The target was a DUF4440 domain-containing protein from Rotaria, or possibly one domain of it: MAETHKKIVQQFVQALDAHHLHDLDNVLEHYVEKIEHSDIVFKNIDEAREYYFKEHQAHPSAEWKIIEFQQDDQYNDTLTARVSYNHHIYHTTYTFSSGGKIEKIHSVPEHHHNT

The starting binder was an antibody Fv: VH: EVQLQESGPSLVKPSQTLSLTCSVTGDKVRNYGWSWIRKFPGNKLEYMGYIDRKGETVYHPSLKSRISITRDTSKNQHYLQLSSVTTEDTATYYCANYEGQYWGEGTLVTVSA VL: DIVLTQSPATLSVTPGDSVSLSCRASQSVGSNLHWYQQKSHESPRLLIKYATMLMSGIPSRFSGSGSGTDFTLSINSVETEDFGMYFCQQSKTSISTFGGGTKLEIK

Predicted starting complex, target first:
């Protein structure tokens, strides 16, 4: 279970890093929602593709990387990771559907004085 | 601003290999994925394949045995090679970034004896 | 593979008319449908990404709509510079496909 969650998140981050937004259907539910801190960023996969496309336009050289996986909570079907993008690190919680795809992403910028 | 320019021969004989270069200015070739698209007489567009930011390639199944897309990050160029050409490969060839924002001007390649 | 059927093949209009161009996919592509303009002797120009997202620098008289299998490019009040070919492209599959095009010409 935890290895399956990690594999899906790895595939998601790899798709973002390669700019392969058509591959998002393999890892995201259609109704996927992303929240950044307390703001809704997107509410479905179509909005997700638009959001990430605009990020790629603004920051073509930026890389997406998983710094480390943290807590896997099988009771709540969540996996937490530290994810690097565009010189910032985000504490990100992924919630999985019963079908095994990501249905919610909640990210919070890490409070680092040097980043 | 990102700009793309195709270069290579305009006439190729049947059975030879078509080799085209896409020169990129305004940004680094490593920052994008790159596609080759061709337009046949009669305005039919065909997506030939791409190379992604990590250097991995995907090709149209009908071309897989004779196509190669490569890049050279030090020269800021990417390339198309199409082997064993026939007159049916006569088309205008375009390079573009993977997401379709930037296109070269296109180069007409005629395959004729 | 996914076939995109564009209609009409040719659309003759007077500047100032409003028009709609159709693209139909043989199976669902979600919102992975994009619109290009190609004028004579030019390369394709991306107008609309992901069915509805207007690209920077494209006039607001262009808009896109639809999802799944039925998509529309709309031009409100056609201008003389809009005449040319229009293509749809799907990117749901790793090797994408294009429609056959619609020619927008002056009446």
């Amino acid at each position: 279970m935890a290895e399956t969650h990690k594999k899906i998140v790895q595939q998601f981050v790899q798709a973002l890093d390669a700019h392969h937004l058509h591959d998002l259907d393999n890892v995201l539910e259609h109704y996927v929602e992303k929240i950044e801190h307390s703001d809704i960023v997107f509410k479905n996969i179509d909005e997700a593709r638009e959001y990430y496309f605009k990020e790629h336009q603004a920051h073509p050289s930026a890389e997406w990387k998983i710094i480390e996986f943290q807590q896997d909570d099988q009771y709540n079907d969540t996996l937490t990771a530290r994810v690097s993008y565009n010189h910032h690190i985000y504490h990100t919680t992924y919630t999985f559907s019963s079908g095994g795809k990501i249905e919610k992403i909640h990210s919070v910028p890490e409070h680092h004085h040097n980043t | 601003e990102v700009q793309l320019q195709e270069s290579g021969p305009s006439l190729v004989k049947p059975s030879q290999t078509l080799s085209l270069t896409c020169s990129v200015t305004g940004d680094k070739v490593r920052n994008y994925g790159w596609s080759w698209i061709r337009k046949f007489p009669g305005n039919k567009l065909e997506y030939m394949g791409y190379i992604d930011r990590k250097g991995e390639t995907v090709y149209h199944p009908s071309l897989k045995s004779r196509i190669s897309i490569t890049r050279d990050t030090s020269k800021n160029q990417h390339y198309l090679q199409l082997s064993s050409v026939t007159t049916e490969d006569t088309a205008t060839y375009y390079c573009a970034n993977y997401e379709g924002q930037y296109w070269g001007e296109g180069t007409l390649v005629t395959v004729s004896a | 593979d996914i076939v995109l059927t564009q209609s009409p093949a040719t659309l003759s209009v007077t500047p100032g008319d409003s028009v709609s161009l159709s693209c139909r996919a043989s199976q669902s592509v979600g919102s992975n449908l994009h619109w290009y303009q190609q004028k004579s002797h030019e390369s394709p120009r991306l107008l609309i990404k992901y069915a509805t997202m207007l690209m920077s620098g494209i006039p607001s008289r262009f808009s896109g709509s639809g999802s799944g299998t039925d998509f529309t490019l709309s031009i409100n009040s056609v201008e003389t510079e809009d005449f040319g070919m229009y293509f749809c492209q799907q990117s749901k599959t790793s090797i994408s496909t294009f429609g056959g095009g619609t020619k927008l010409e002056i009446k």

The site spanned target residues Asp17 to His22, a helical face carrying Asp46, Arg49, Glu50 and Phe53, and a loop around Pro60. Antibody residues are labelled heavy or light and numbered sequentially along each chain; unlabelled residues are the target's. All structures and outcomes here were computed, not measured, and real binding may differ.

## Round 1: two tyrosines

Heavy Tyr50 to Phe was paired with light Tyr50 to Leu. The heavy tyrosine had rested against His20, the light one against Leu21, Arg49 and Phe53.

The modelled interaction got much weaker, and the antibody could not be placed reliably. Losing an aromatic ring beside Arg49 and Phe53 is a plausible cause, but neither substitution was tested alone.

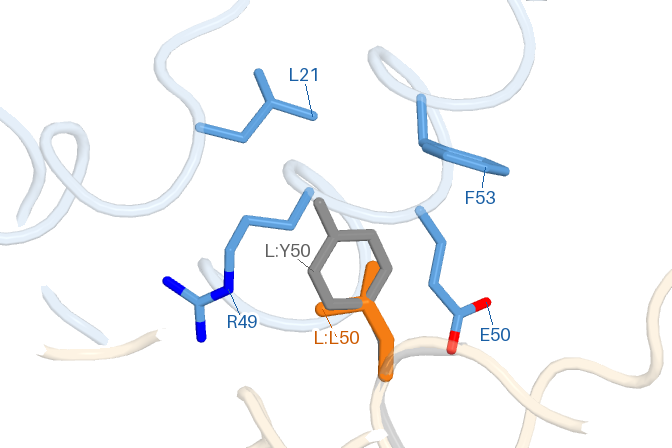
Light Tyr50 to Leu, overlaid on the earlier pose near Leu21, Arg49, Glu50 and Phe53, with the old side chain gray, the new one orange and target residues blue. The close-ups each come from a single predicted structure, whose polar contacts are dashed; a bond that most other predictions lack is treated as absent in the text.

## Round 2: two asparagines

Heavy Asn31 to Gln came with light Asn32 to Lys. The first asparagine had touched Pro60 and Ser61, and the second had hydrogen-bonded to Arg49.

The pair was predicted to weaken binding sharply, leaving no dependable pose. Lysine may have been repelled by Arg49, though the longer glutamine could also have contributed.

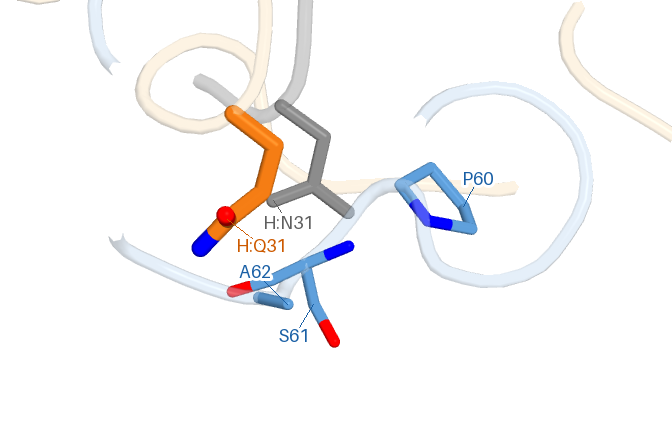
Heavy Asn31 to Gln, with Pro60, Ser61 and Ala62.

## Round 3: around His22

This round combined heavy Tyr98 to Phe with light Ser91 to Arg. The tyrosine had leaned on His20 and hydrogen-bonded to His22, which the serine only grazed.

By the model, the variant was far less likely to bind, and its position was uncertain. Arginine may have crowded the histidines, but its effect could not be separated from the lost tyrosine hydroxyl.

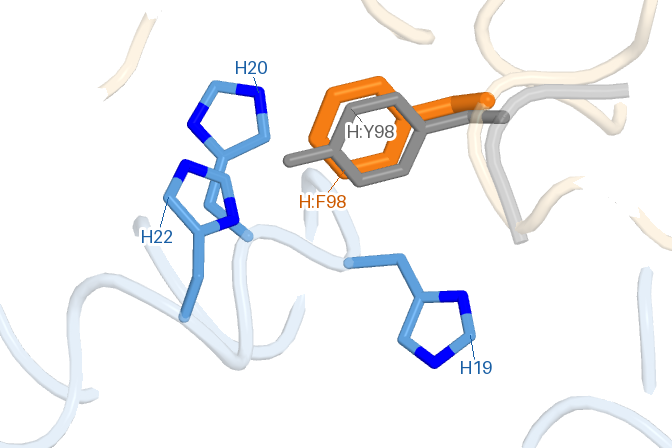
Heavy Tyr98 to Phe, with His19, His20 and His22.

## Round 4: heavy position 31

Heavy Asn31 to Asp altered the residue lying against Pro60 and Ser61.

The modelled interface deteriorated. Aspartate kept both contacts, so they did not explain the drop. Perhaps a negative charge was costly where it had no positive partner.

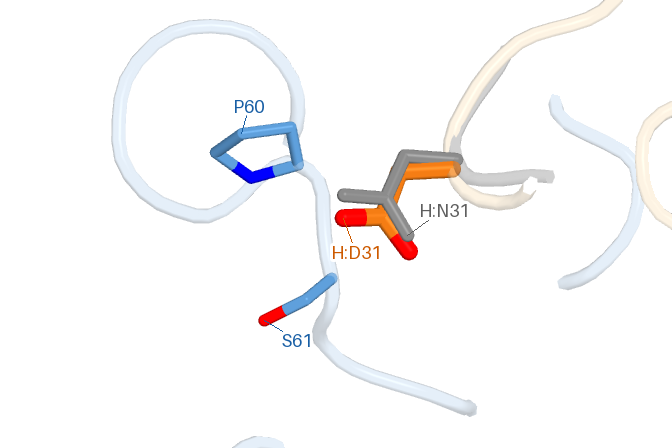
Heavy Asn31 to Asp, with Pro60 and Ser61.

## Round 5: heavy position 54

Heavy Lys54 to Glu reversed the charge of a residue that had formed a salt bridge with Asp17.

This was predicted to destabilize the complex. Glutamate sat close to Asp17, probably turning attraction into repulsion. Light Ser31 also lost its hydrogen bond to Arg49.

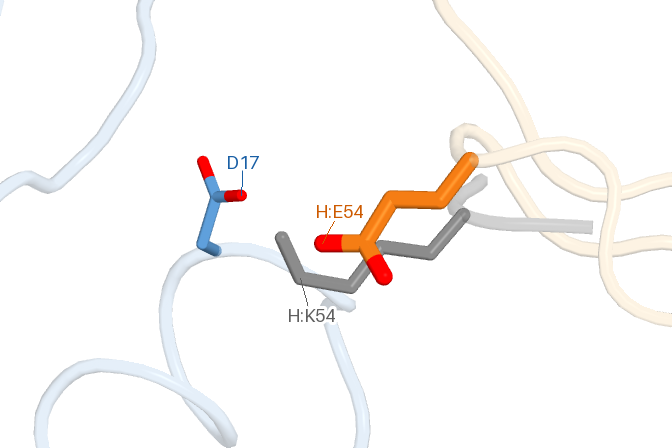
Heavy Lys54 to Glu, with Asp17.

## Round 6: light position 32

Light Asn32 to Trp replaced a small amide that had lain against Arg49 and hydrogen-bonded to it.

The modelled interaction became much weaker, and no trustworthy pose emerged. Tryptophan can stack well with arginine, but its double ring may have been too bulky for this spot.

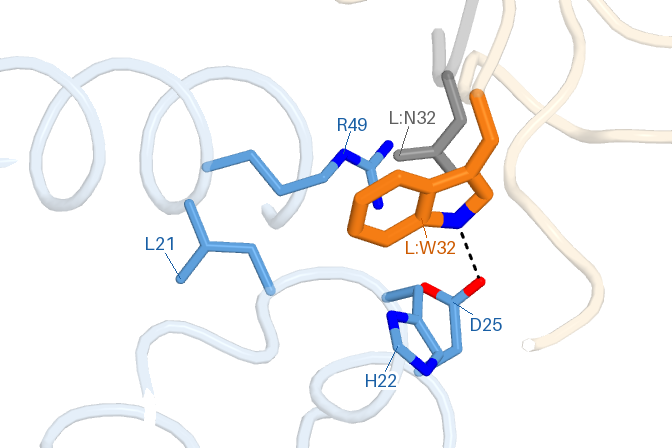
Light Asn32 to Trp, with Leu21, His22, Asp25 and Arg49.

## Round 7: an aspartate and a serine

Heavy Asp52 to Leu accompanied light Ser31 to Gln. The aspartate had contacted His20, while the serine had hydrogen-bonded to Asp46 and Arg49.

The modelled interface deteriorated badly. Leucine still met His20, but glutamine merely touched Asp46, and heavy Arg53 lost its bond to the Pro60 backbone. A new hydrogen bond from heavy Tyr50 to His20 and a salt bridge from heavy Lys54 to Glu63 apparently did not compensate. Either substitution could have been responsible.

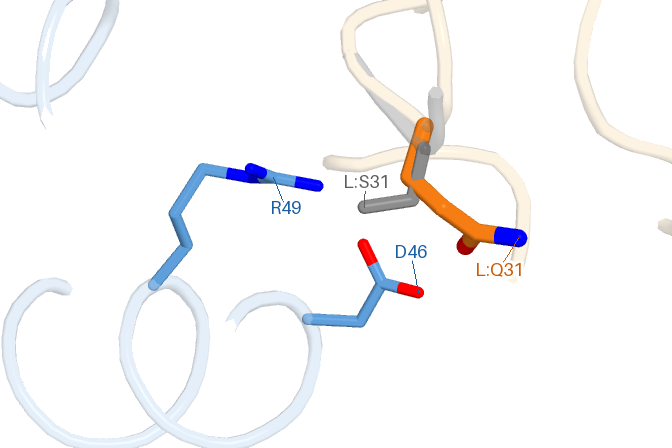
Light Ser31 to Gln, with Asp46 and Arg49.

## Round 8: heavy position 30

Heavy Arg30 to Trp changed a residue with no consistent target contact.

Predicted binding stayed about the same. Tryptophan found no steady partner either, suggesting that this position lay outside the interface. Heavy Tyr98 gained packing with His22, to no evident benefit.

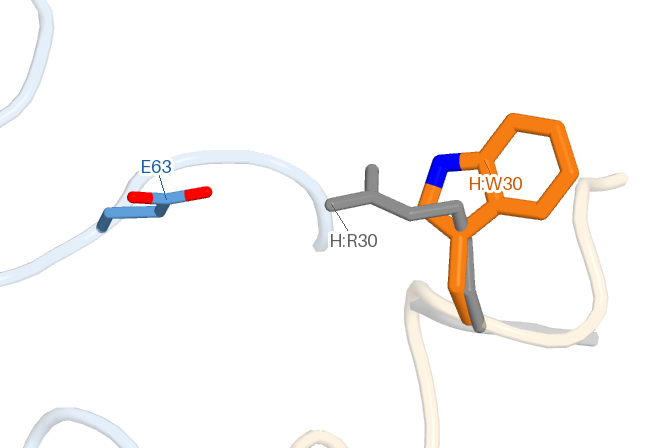
Heavy Arg30 to Trp, with Glu63.

## Round 9: heavy position 32

Heavy Tyr32 to Ile swapped out a ring that had rested on Pro60.

The model made this variant less likely to bind. Isoleucine only brushed His19 and Pro60. Heavy Asn31 also lost Pro60, and heavy Arg53 lost its bonds to the backbone of Pro60 and Ala62. Aromatic rings pair well with proline, and this one probably held the loop in reach of its neighbours.

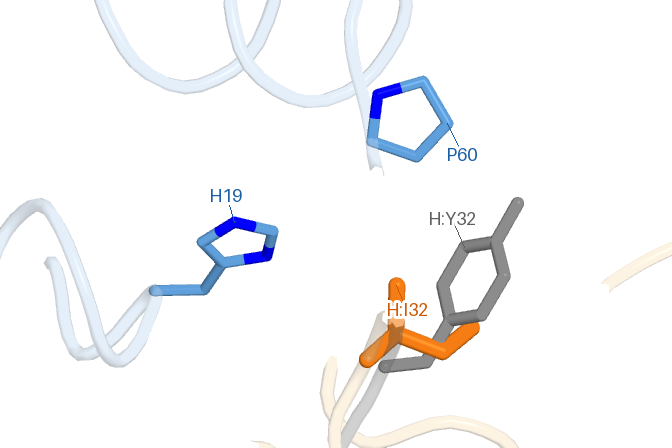
Heavy Tyr32 to Ile, with His19 and Pro60.

## Round 10: an arginine and a serine

Heavy Arg53 to Lys was combined with light Ser94 to Asp. The arginine had formed a salt bridge with Asp17, touched His19 and hydrogen-bonded to the backbone of Asp17, Pro60 and Ala62. The serine had just skimmed His22.

The modelled interaction was essentially unchanged. Lysine kept only the Pro60 bond, while the new aspartate bonded to His22 but sat near the like-charged Asp23. Fresh hydrogen bonds, from the heavy Asn31 backbone to His56 and from heavy Glu99 to His19, may have offset the losses. The starting sequence remained the working design.

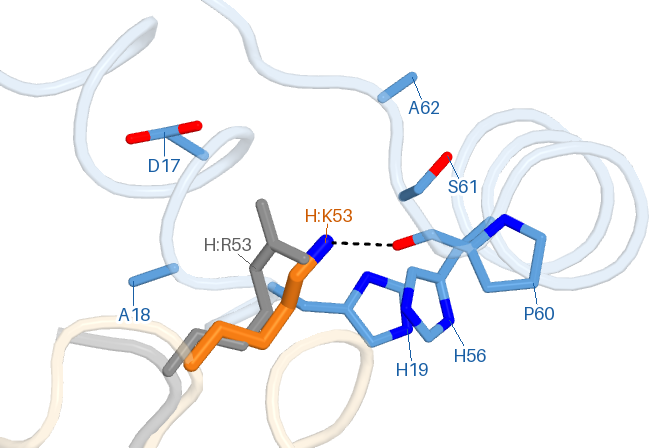
Heavy Arg53 to Lys, with Asp17 to His19, His56 and Pro60 to Ala62.

## Round 11: light positions 49 and 94

Light Lys49 to Gln came with light Ser94 to Tyr. The lysine, a framework residue, had lain against Phe53, and the serine had scarcely reached His22.

Together they were predicted to destabilize the complex severely, and the pose became unreliable. Lysine's long chain and positive charge both suit an aromatic partner, so its loss may have mattered, but this round could not assign the cause.

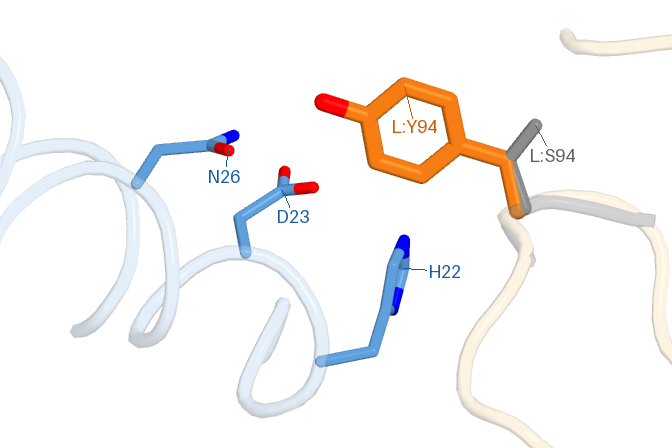
Light Ser94 to Tyr, overlaid on the earlier pose near His22, Asp23 and Asn26.

## Round 12: heavy position 98

Heavy Tyr98 to Gln replaced the residue that had pressed against His20 and hydrogen-bonded to His22.

The substitution was predicted to strengthen binding, and the variant became the working design. Glutamine made only faint contact with either histidine, so its own contacts did not explain the gain. A slimmer, flexible polar side chain may have let the surrounding residues settle better than a rigid ring did.

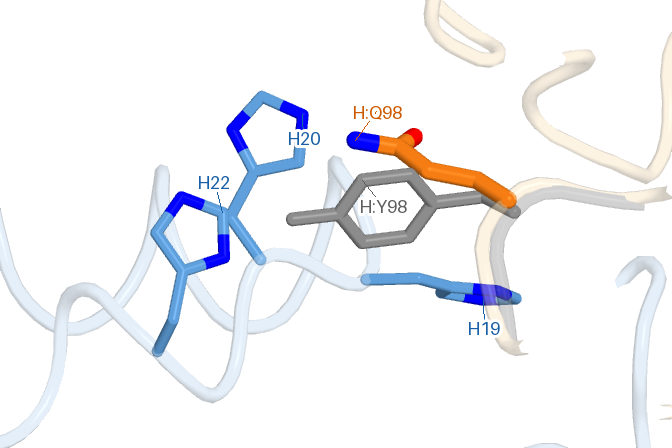
Heavy Tyr98 to Gln, with His19, His20 and His22.

## Round 13: heavy positions 53 and 101

Heavy Arg53 to Phe was paired with heavy Gln101 to Tyr. In the working design, the arginine had bridged Asp17 and the backbone from Pro60 to Ala62 while touching Ala18 and His19. The glutamine had contacted Phe53 and Gln57.

The modelled interaction got far weaker, with no credible placement on the target. Phenylalanine's side chain offers neither charge nor hydrogen bonds, a likely cause, although the added tyrosine could have contributed.

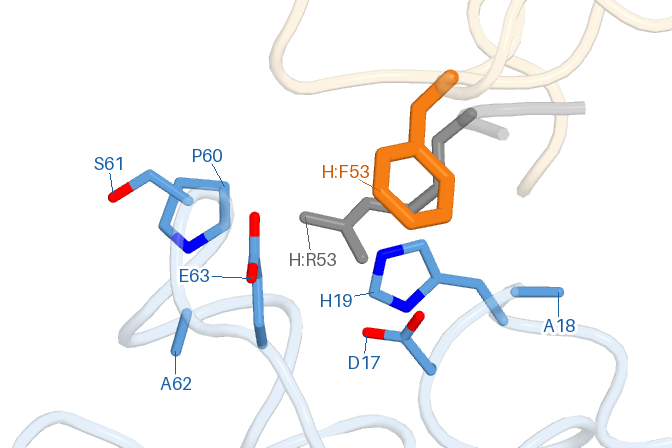
Heavy Arg53 to Phe, with Asp17 to His19 and Pro60 to Glu63.

## Round 14: light position 94

Light Ser94 to Tyr was now tried alone, replacing the serine that had grazed His22.

The variant was about as likely to bind, by the model, and was not kept. Tyrosine met His22 and Asp23 and hydrogen-bonded to the latter, so extra contacts did not guarantee a gain. Its tolerance here pointed to light Lys49 to Gln as the trouble in round 11, although the working design had since changed.

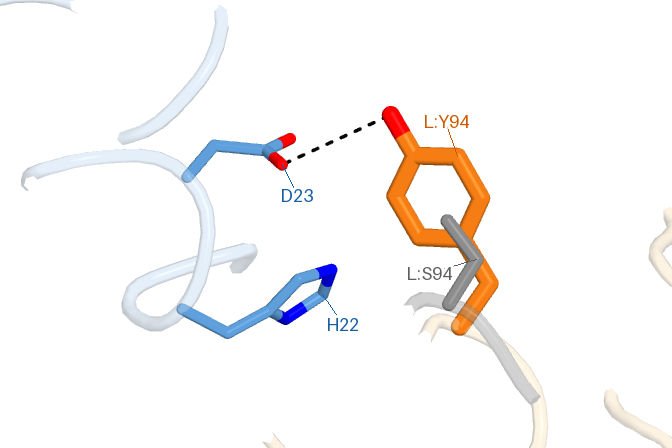
Light Ser94 to Tyr, with His22 and Asp23.

## Round 15: heavy positions 31 and 53

Heavy Asn31 to Val joined heavy Arg53 to Lys. The asparagine had touched Pro60 and Ser61, and the arginine had linked Asp17 to that same loop.

Binding was predicted to weaken. Valine kept the loop contacts and bonded to His56 through its backbone, and heavy Glu99 gained a bond to His19. Lysine held Ala18 and the Pro60 backbone but lost Asp17. Since lysine had been tolerated in round 10, the drop may have reflected the valine or the different background.

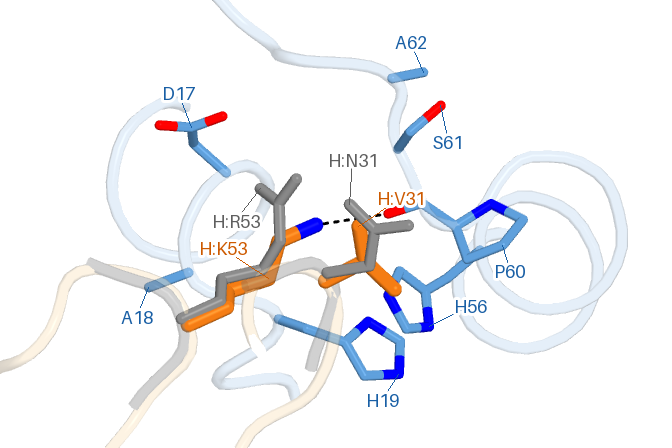
Heavy Arg53 to Lys and heavy Asn31 to Val, with Asp17 to His19, His56 and Pro60 to Ala62.

## Round 16: a tyrosine and an asparagine

Heavy Tyr50 to Thr was combined with light Asn32 to Leu. By now the tyrosine only brushed His20, while the asparagine lay against Arg49 and hydrogen-bonded to it and Asp25.

The modelled interface improved, and both substitutions were carried forward. Threonine made no steady contact, leucine nestled against His22 and Arg49, and light Ser31 lost its bond to Arg49. Leucine may have supplied nonpolar packing without lysine's charge or tryptophan's bulk, though neither substitution could be credited alone.

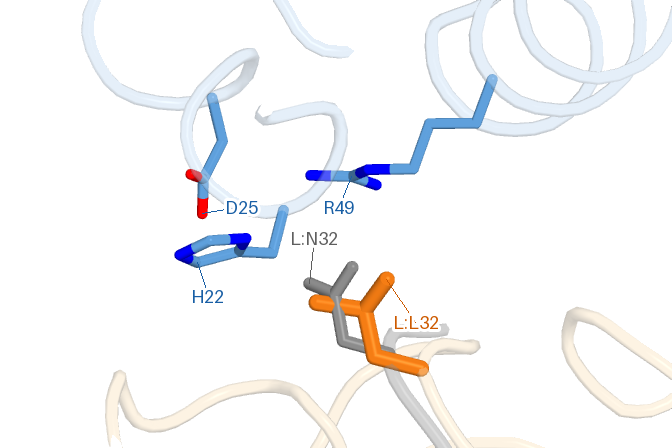
Light Asn32 to Leu, with His22, Asp25 and Arg49.

## What the predictions favored

The best design carried heavy Tyr98 to Gln, heavy Tyr50 to Thr and light Asn32 to Leu. It had a confidently modelled interface and was predicted to bind far better than the start: VH: EVQLQESGPSLVKPSQTLSLTCSVTGDKVRNYGWSWIRKFPGNKLEYMGTIDRKGETVYHPSLKSRISITRDTSKNQHYLQLSSVTTEDTATYYCANQEGQYWGEGTLVTVSA VL: DIVLTQSPATLSVTPGDSVSLSCRASQSVGSLLHWYQQKSHESPRLLIKYATMLMSGIPSRFSGSGSGTDFTLSINSVETEDFGMYFCQQSKTSISTFGGGTKLEIK

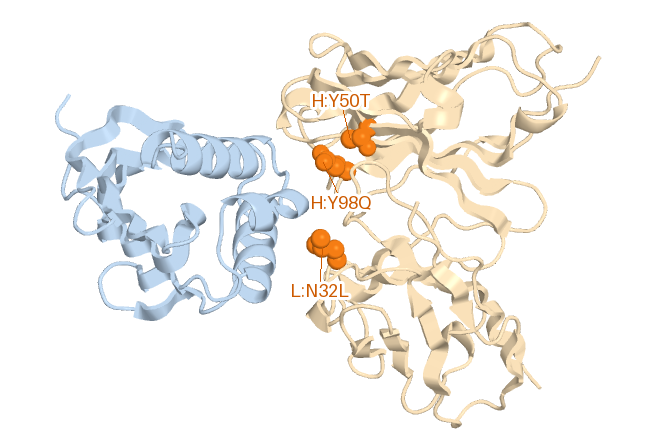
The final complex, with the target pale blue, the binder pale orange and the substituted side chains as orange spheres.

At Asp17, the predictions favored positive partners, heavy Arg53 and Lys54, with the arginine also bonding to the backbone of Pro60 and Ala62. At Pro60 they favored the ring of heavy Tyr32 and a neutral heavy Asn31.

Phe53 was surrounded by light Lys49, Tyr50, Met53 and Met55 and heavy Glu99 and Gln101, a cluster of long or aromatic side chains that no successful variant altered. Small polar residues remained in place at Asp46 (light Ser31) and His20 (heavy Asp52). Around His20, His22 and Arg49, the model preferred moderate size: glutamine at heavy 98, and threonine at heavy 50 together with leucine at light 32.

The predictions argued against negative charge at heavy 31 or 54, a branched replacement for the heavy Tyr32 ring, and great bulk at light 32. Less certainly, they warned against positive charge beside Arg49 and against losing the polar bonds of heavy 53. Changes at heavy 30 and light 94 brought no predicted gain.